The target is dihydrofolate reductase from Nocardioides: MPSEGSDRVTLVAAYADGRIIGDAGSIPWHISEDFAHFKAVTMGGVLVMGRATWDSIGRPLPGRTTIVLTRSTTWQPGFDGVLVAHSLDEALGLAASLGEVFVVGGAQVYELALPRATHQVLTEVDLAPPGDARYPVFPLDEWTEVRRESRPDLGLDWVWWERVSRVVEDSGI

The starting design is a 67-residue minibinder: MTKKEKLIKYLKKLANQLSYIIGEFIYDMREAGGSDEESEKAIEQFEKDLDNLMKAFMEFLKKLEKE

Folding the sequences together gives this model.
């Protein structure tokens, strides 16, 4: 479902209590079914990520196109086919002819992309780890939770959010 | 950074990379796996084994970090 729509900008993230997504550059938990869910959500798409997230993944993910967002004008990813962008607008421009956009971290990239996002696919992990990176708080009057799949066997919920549609100015109605 | 601190940083990076590899593998097994009940149960059990292995790895890293 969330992988549909050519105009979508979807934030994909997993966070624990307190919106913790990382500690010292690493994910403080492992739930293999959530990483499989990540592939299912993003397959065929364009992954927009920061350098720390790129380092965390360590290689291009099959079936997805990677765009690494960095301010550095000299950094190179070391792999053919991995694209580099120096602003969110540039990353979205590169992705326009390639596929649906999934913003996959880290914290600064989520915060940068949130104003442009149309969808969020979030994993709420039932843990309270220490951590120094957080998923941004988003305004609940601008977002509607449209689906929730509870997996207490895994200690998580998968949650889908859509940005609230705004009234079209020409409605005159 | 000490040698120990460098090792821990490397192992945390490795753990993250393994998590993505395992997720890709589980997804691919389910897409390619048999539709019969025995295959589904084997995949589920293997996933649990991998999760347990990763939990043990993460616990090891926590202990190493404290020392």
């Amino acid at each position: 479902m969330p992988s549909e729509g050519s105009d979508r900008v979807t934030l994909v993230a997993a966070y624990a209590d307190g919106r913790i997504i990382g500690d010292a550059g690493s994910i403080p938990w492992h739930i293999s079914e959530d990483f499989a869910h990540f592939k299912a959500v993003t397959m065929g798409g364009v992954l927009v990520m920061g350098r720390a997230t790129w380092d965390s993944i360590g290689r291009p993910l099959p079936g997805r196109t990677t765009i690494v967002l960095t301010r550095s004008t000299t950094w190179q990813p070391g792999f053919d086919g991995v694209l580099v962008a120096h602003s969110l607008d540039e990353a979205l421009g590169l992705a326009a002819s390639l596929g649906e956009v999934f913003v996959v971290g880290g914290a600064q990239v989520y915060e940068l992309a949130l104003p442009r996002a149309t969808h969020q696919v979030l994993t709420e992990v039932d843990l309270a780890p220490p951590g120094d990176a957080r998923y941004p708080v988003f305004p609940l009057d601008e977002w509607t939770e449209v689906r929730r799949e509870s997996r207490p066997d895994l200690g998580l919920d998968w949650v889908w959010w859509e940005r609230v549609s705004r009234v079209v100015e020409d409605s005159g109605i | 950074m000490t040698k120990k601190e460098k090792l821990i940083k490397y192992l945390k990076k490795l753990a993250n990379q393994l998590s993505y590899i395992i997720g890709e593998f589980i997804y691919d097994m389910r897409e390619a796996g048999g539709s019969d009940e025995e295959s589904e149960k084997a995949i589920e059990q293997f996933e649990k084994d991998l999760d347990n292995l990763m939990k043990a790895f993460m616990e090891f890293l926590k202990k190493l970090e404290k020392e």

The site spans the target's Ser26–Ala40 and Asp55–Arg64 stretches, where hydrophobic Phe35, Phe38 and Ile57 lie among polar and charged residues. Binder helix 1 crosses this surface, while helix 2 meets target Pro28–Glu33. All structures and outcomes here are computed predictions, so experiments might show something different. Below, residues belong to the binder unless marked as the target's.

## Trial 1

Problem: Lys12 touches target Ser26, Gln17 hydrogen-bonds to target Asp55 and Ser56, and Glu47 to target Ser32 and Glu33. Do Lys12Glu, Gln17Lys and Glu47Asn render the binder less effective?

Solution: Yes, it is predicted to be less effective, so the start remains the current lead. Glu12 gains a hydrogen bond to target Ser26, but those lost at positions 17 and 47 may matter more.

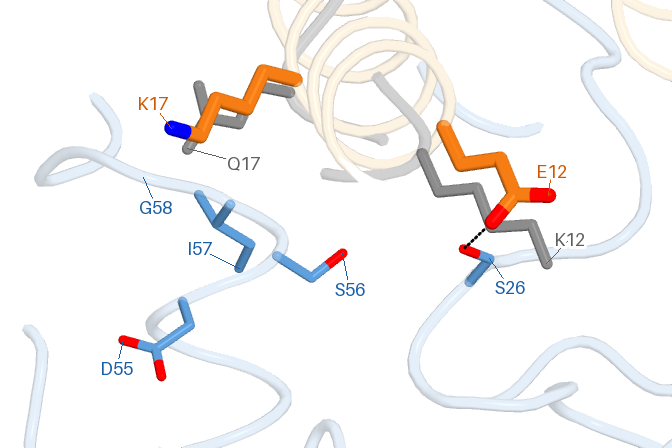
Gln17Lys and Lys12Glu (old side chains gray, new orange) beside target Ser26, Asp55 and Ser56 (blue). Throughout, dashed lines are the polar contacts of just the one model drawn; only those that persist from model to model count as bonds in the text.

## Trial 2

Problem: Loop residue Asp36 has no steady contact; on helix 2, Glu47 adjoins target Glu33 and Met54 touches target His30. What happens to binding with Asp36Asn, Glu47Ala and Met54His?

Solution: Predicted binding goes up, making this the current lead. Ala47 removes a like-charge pairing with target Glu33, and His54 reaches target Trp29 too. Either could help.

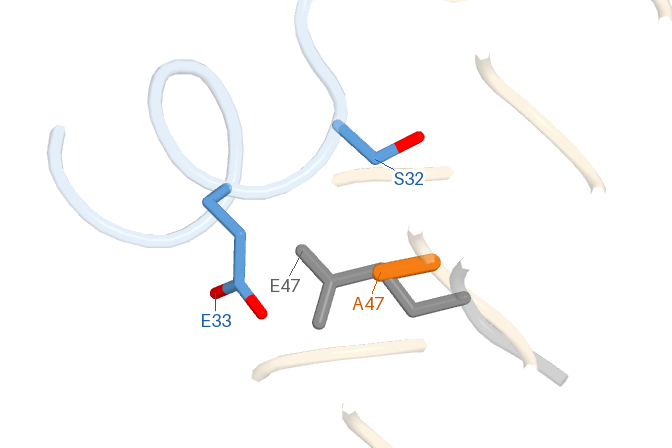
Glu47Ala beside target Ser32 and Glu33.

## Trial 3

Problem: Gln17 bonds to the target's backbone, Ile22 and His54 touch target His30, and Glu24 pairs with target Lys39 and Arg64. Do Gln17Ser, Ile22Tyr, Glu24Leu and His54Phe hurt binding?

Solution: Yes, predicted binding suffers badly. No reliable pose emerges, so blaming the lost salt bridges is tentative.

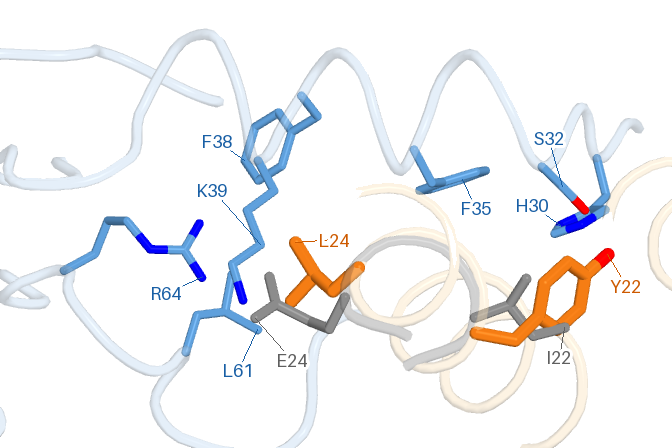
Glu24Leu and Ile22Tyr, overlaid on the earlier pose, near target His30, Lys39 and Arg64.

## Trial 4

Problem: Lys12 grazes target Ser26, Tyr20 covers the hydrophobic patch, Ile22 meets target His30, and Glu24 forms salt bridges. How would Lys12Arg, Tyr20Pro, Ile22Phe and Glu24Met change engagement?

Solution: They greatly weaken modelled engagement, leaving no dependable pose. Proline plausibly disrupts helix 1 while removing an aromatic anchor.

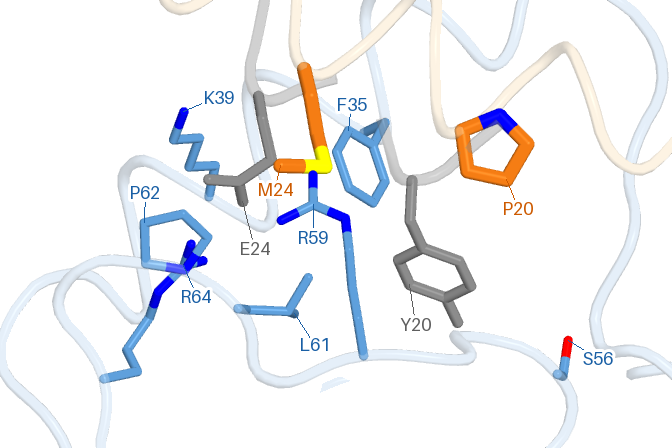
Glu24Met and Tyr20Pro near target Phe35, Lys39 and Arg64.

## Trial 5

Problem: Asn16 bonds to target Ile27's backbone and Glu24 pairs with target Lys39 and Arg64; Ile21 and Glu44 are peripheral. Do Asn16Thr, Ile21Val, Glu24Asp and Glu44Lys damage binding?

Solution: They don't; predicted binding improves, and this becomes the current lead. Thr16 keeps the bond and adds contact with target Ser56, Asp24 pairs with target Arg59 and Arg64, and Tyr20 reaches target Ile27. Helix 1 may fit more snugly, though no mutation is isolated.

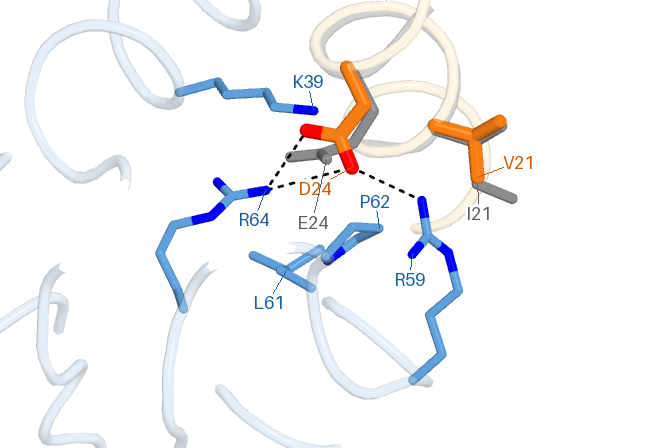
Glu24Asp and Ile21Val near target Lys39, Arg59 and Arg64.

## Trial 6

Problem: Thr16 meets target Ile27, Asp24 the target arginines, Asp51 target His30 and Ser32, and His54 target Trp29. Does the Thr16Asn, Asp24Glu, Asp51Glu, His54Leu variant retain less affinity than the current lead?

Solution: Yes, it is predicted to retain far less. Glu51 loses aspartate's hydrogen bonds, and Leu54 loses target Trp29. These are the likelier causes, since earlier leads carry Asn16 and Glu24.

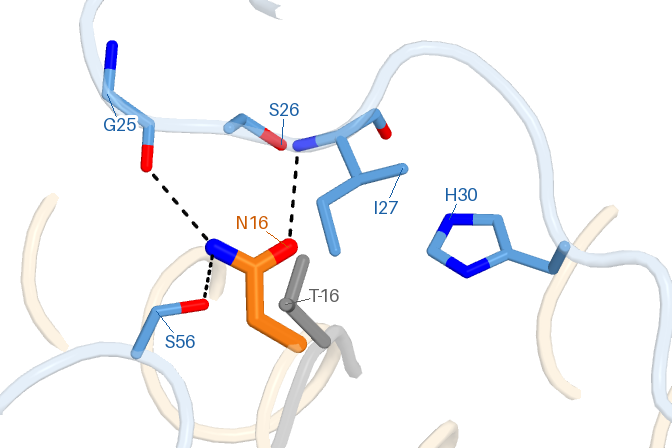
Thr16Asn beside target Gly25, Ile27 and Ser56.

## Trial 7

Problem: Ser19 hydrogen-bonds to target His30, Tyr27 rests against target Lys39 and Ala40, and Lys44 grazes target Glu33. Do Ser19Tyr, Tyr27Leu and Lys44His make binding less effective?

Solution: Yes, far less effective in the prediction. Tyr19 loses the bond, and Thr16 leaves target Ser26 and Ile27, suggesting that bulk at position 19 pries this region away.

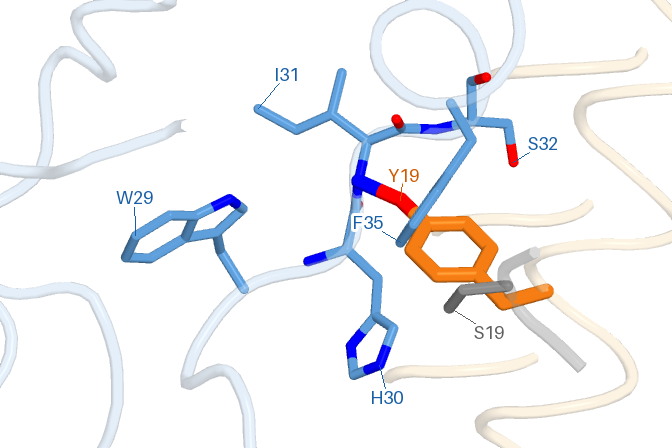
Ser19Tyr beside target His30 and Phe35.

## Trial 8

Problem: Asp24 pairs with the target arginines and His54 touches target Trp29 and His30; Glu40 and Ala56 lack steady contacts. What happens with Asp24Glu, Glu40Lys, His54Met and Ala56Pro?

Solution: Predicted binding stays about level, and the current lead stands. Met54 keeps only target His30, while Glu24 trades target Arg59 for target Lys39, suggesting that either acid can serve.

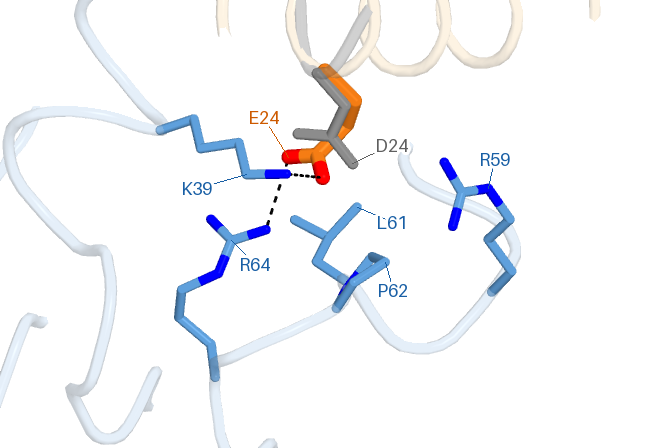
Asp24Glu among target Lys39, Arg59 and Arg64.

## Trial 9

Problem: Lys12 skims target Ser26, Ser19 and Asp51 bond to target His30, and Tyr20 fills the hydrophobic patch. Do Lys12Gly, Ser19Thr, Tyr20Phe and Asp51Leu hurt binding?

Solution: Yes, computed binding falls sharply. The pose shifts, both bonds to target His30 vanish, and Phe20 covers less of the patch. Losing polar anchors may let the binder slide.

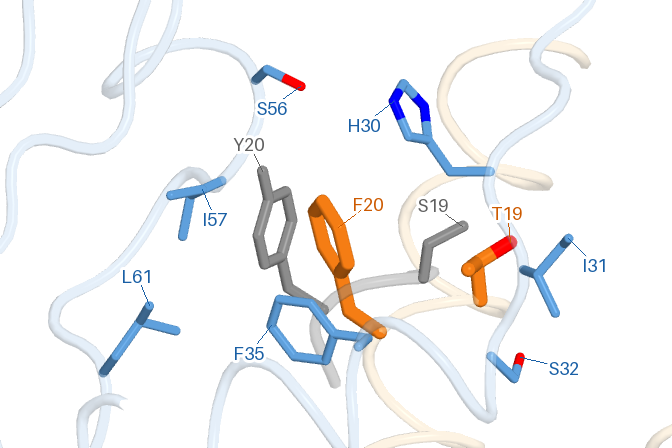
Tyr20Phe and Ser19Thr near target His30, Phe35 and Ile57.

## Trial 10

Problem: Gln17 and Asp51 bond to the target's backbone, Gly23 grazes target Phe35 and Ala36, and Lys44 is peripheral. How would Gln17Glu, Gly23Trp, Lys44Leu and Asp51Thr change engagement?

Solution: Predicted engagement weakens greatly, with no trustworthy pose. Tryptophan may not fit where glycine faces the target helix.

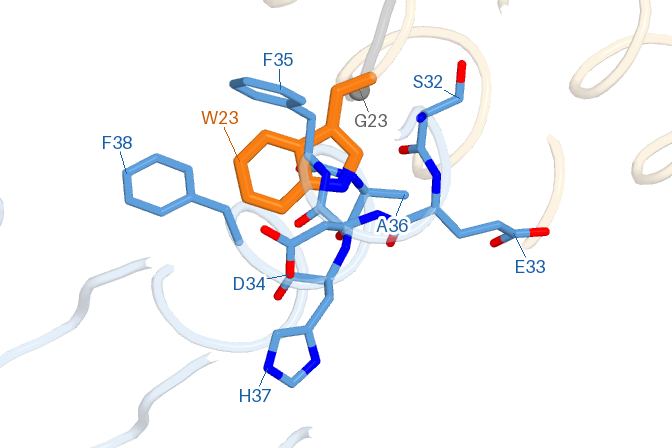
Gly23Trp, overlaid on the earlier pose, against target Ser32, Phe35 and Ala36.

## Trial 11

Problem: Tyr10 has no steady contact, Lys13 skims target Asp55, and Leu50 skims target Ser32. Do Tyr10Asp, Lys13Ile and Leu50Ser damage binding?

Solution: They don't; modelled binding is essentially stable, and the current lead stays. Ser50 adds a hydrogen bond to target Ser32, but these edge positions seem to contribute little.

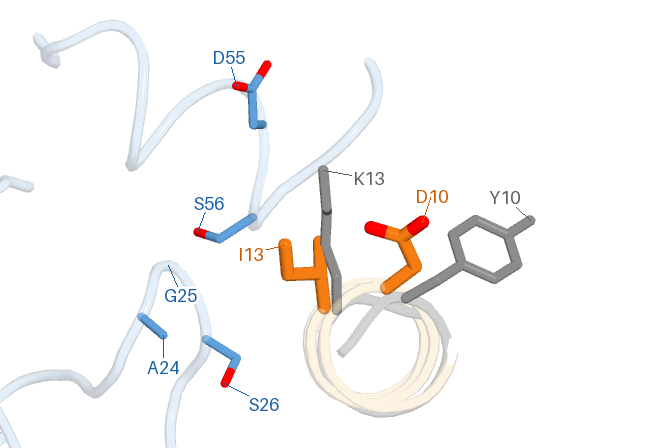
Lys13Ile and Tyr10Asp near target Ser26, Asp55 and Ser56.

## Trial 12

Problem: Ser19 and Asp51 bond to target His30, and Ala47 touches target Glu33. Does the Ser19Asn, Ala47Phe, Asp51Phe variant retain less affinity?

Solution: Yes, its expected affinity is much lower. Neither phenylalanine packs appreciably, Asn19 keeps only target Phe35, and Gln17 loses its backbone bonds. The broken polar network is probably responsible.

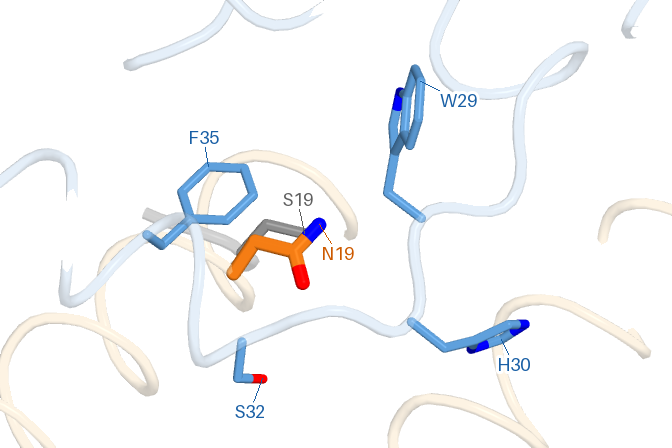
Ser19Asn beside target His30 and Phe35.

## Trial 13

Problem: Thr16 and Gln17 bond to the target's backbone, while Gly23 and Ala47 adjoin target Ser32. Do Thr16His, Gln17Asn, Gly23Phe and Ala47Thr render the binder less effective?

Solution: Yes, it is predicted to be far less effective. No reliable pose explains this, though crowding at position 23 is again plausible.

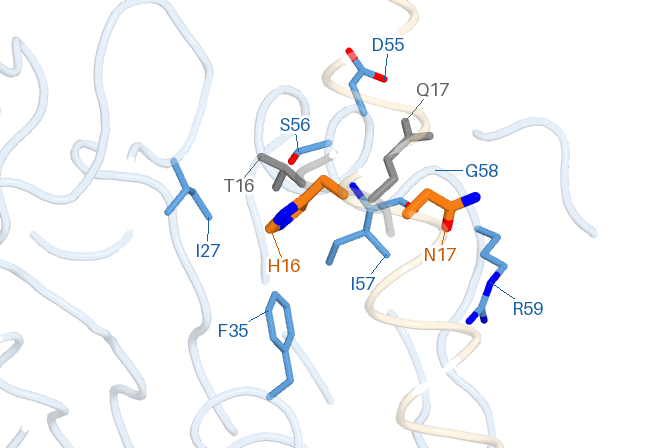
Thr16His and Gln17Asn near target Ile27, Asp55 and Ser56.

## Trial 14

Problem: Gln17 and Tyr20 touch target Ile57, Ile26 target Ala36, and Tyr27 target Lys39. What happens to binding with Gln17Leu, Tyr20Trp, Ile26Leu and Tyr27Arg?

Solution: Predicted binding drops steeply, and the pose is uncertain. Trp20 may be too large, or target Lys39 may repel Arg27.

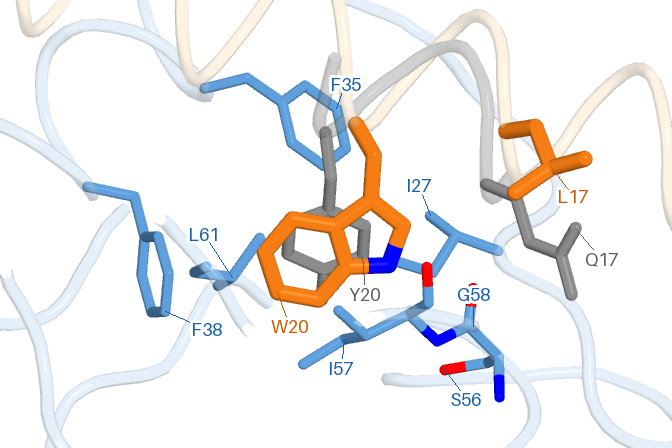
Tyr20Trp and Gln17Leu, overlaid on the earlier pose, near target Phe35, Phe38 and Ile57.

## Trial 15

Problem: Lys12 and Gly23 make glancing contacts, Thr16 bonds to target Ile27, and Asp51 to target His30 and Ser32. Do Lys12Ile, Thr16Arg, Gly23Arg and Asp51Asn hurt binding?

Solution: Yes, modelled binding suffers severely. Without a credible pose, one can only suspect that the long arginines crowd the interface.

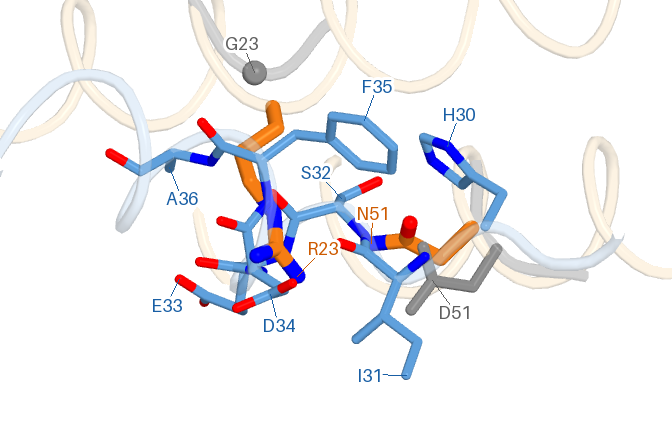
Gly23Arg and Asp51Asn, overlaid on the earlier pose, near target His30, Ser32 and Ala36.

## Trial 16

Problem: Tyr20 covers the hydrophobic patch, Gly23 and Lys44 graze the target, and His54 touches target Trp29. How would Tyr20Gln, Gly23Met, Lys44Arg and His54Leu change engagement?

Solution: They greatly weaken predicted engagement, and no convincing pose remains. Lost aromatic packing and added bulk at position 23 could both contribute.

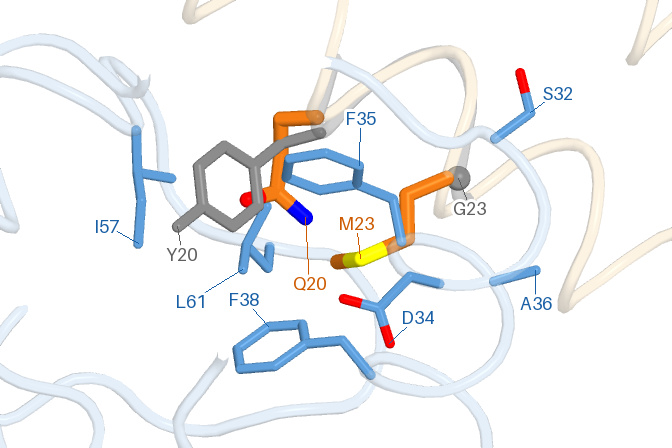
Tyr20Gln and Gly23Met, overlaid on the earlier pose, near target Phe35, Ala36 and Ile57.

## The design and its interface

The best design overall comes from trial 5 and carries Asn16Thr, Ile21Val, Glu24Asp, Asp36Asn, Glu44Lys, Glu47Ala and Met54His: MTKKEKLIKYLKKLATQLSYVIGDFIYDMREAGGSNEESEKAIKQFAKDLDNLHKAFMEFLKKLEKE

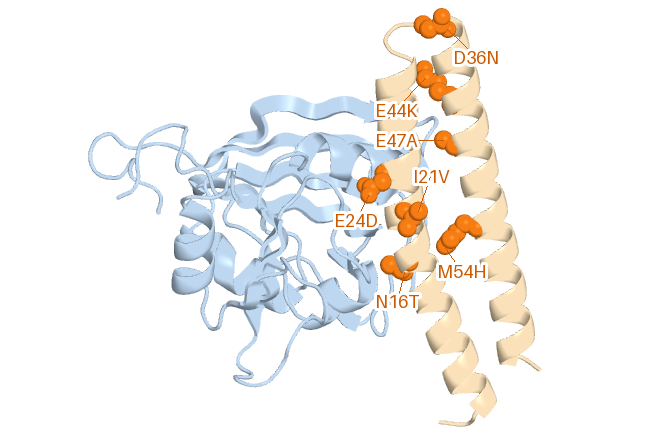
The final complex, with the target pale blue, the binder pale orange and changed side chains as orange spheres.

Because mutations come in groups, individual roles are inferred. On helix 1, the predictions favor Tyr20 against the hydrophobic patch, Thr16 and Gln17 bonding to the target's backbone, and small, polar Ser19 beside target His30. They also favor glycine at position 23 and an acid at 24, facing the target's basic residues.

On helix 2, they favor Asp51 bonding to target His30 and Ser32, small, neutral Ala47 beside target Glu33, and histidine or methionine at position 54. They disfavor bulk at 19 or 23, replacing Gln17, Tyr20 or Asp51, and losing the charge at 24.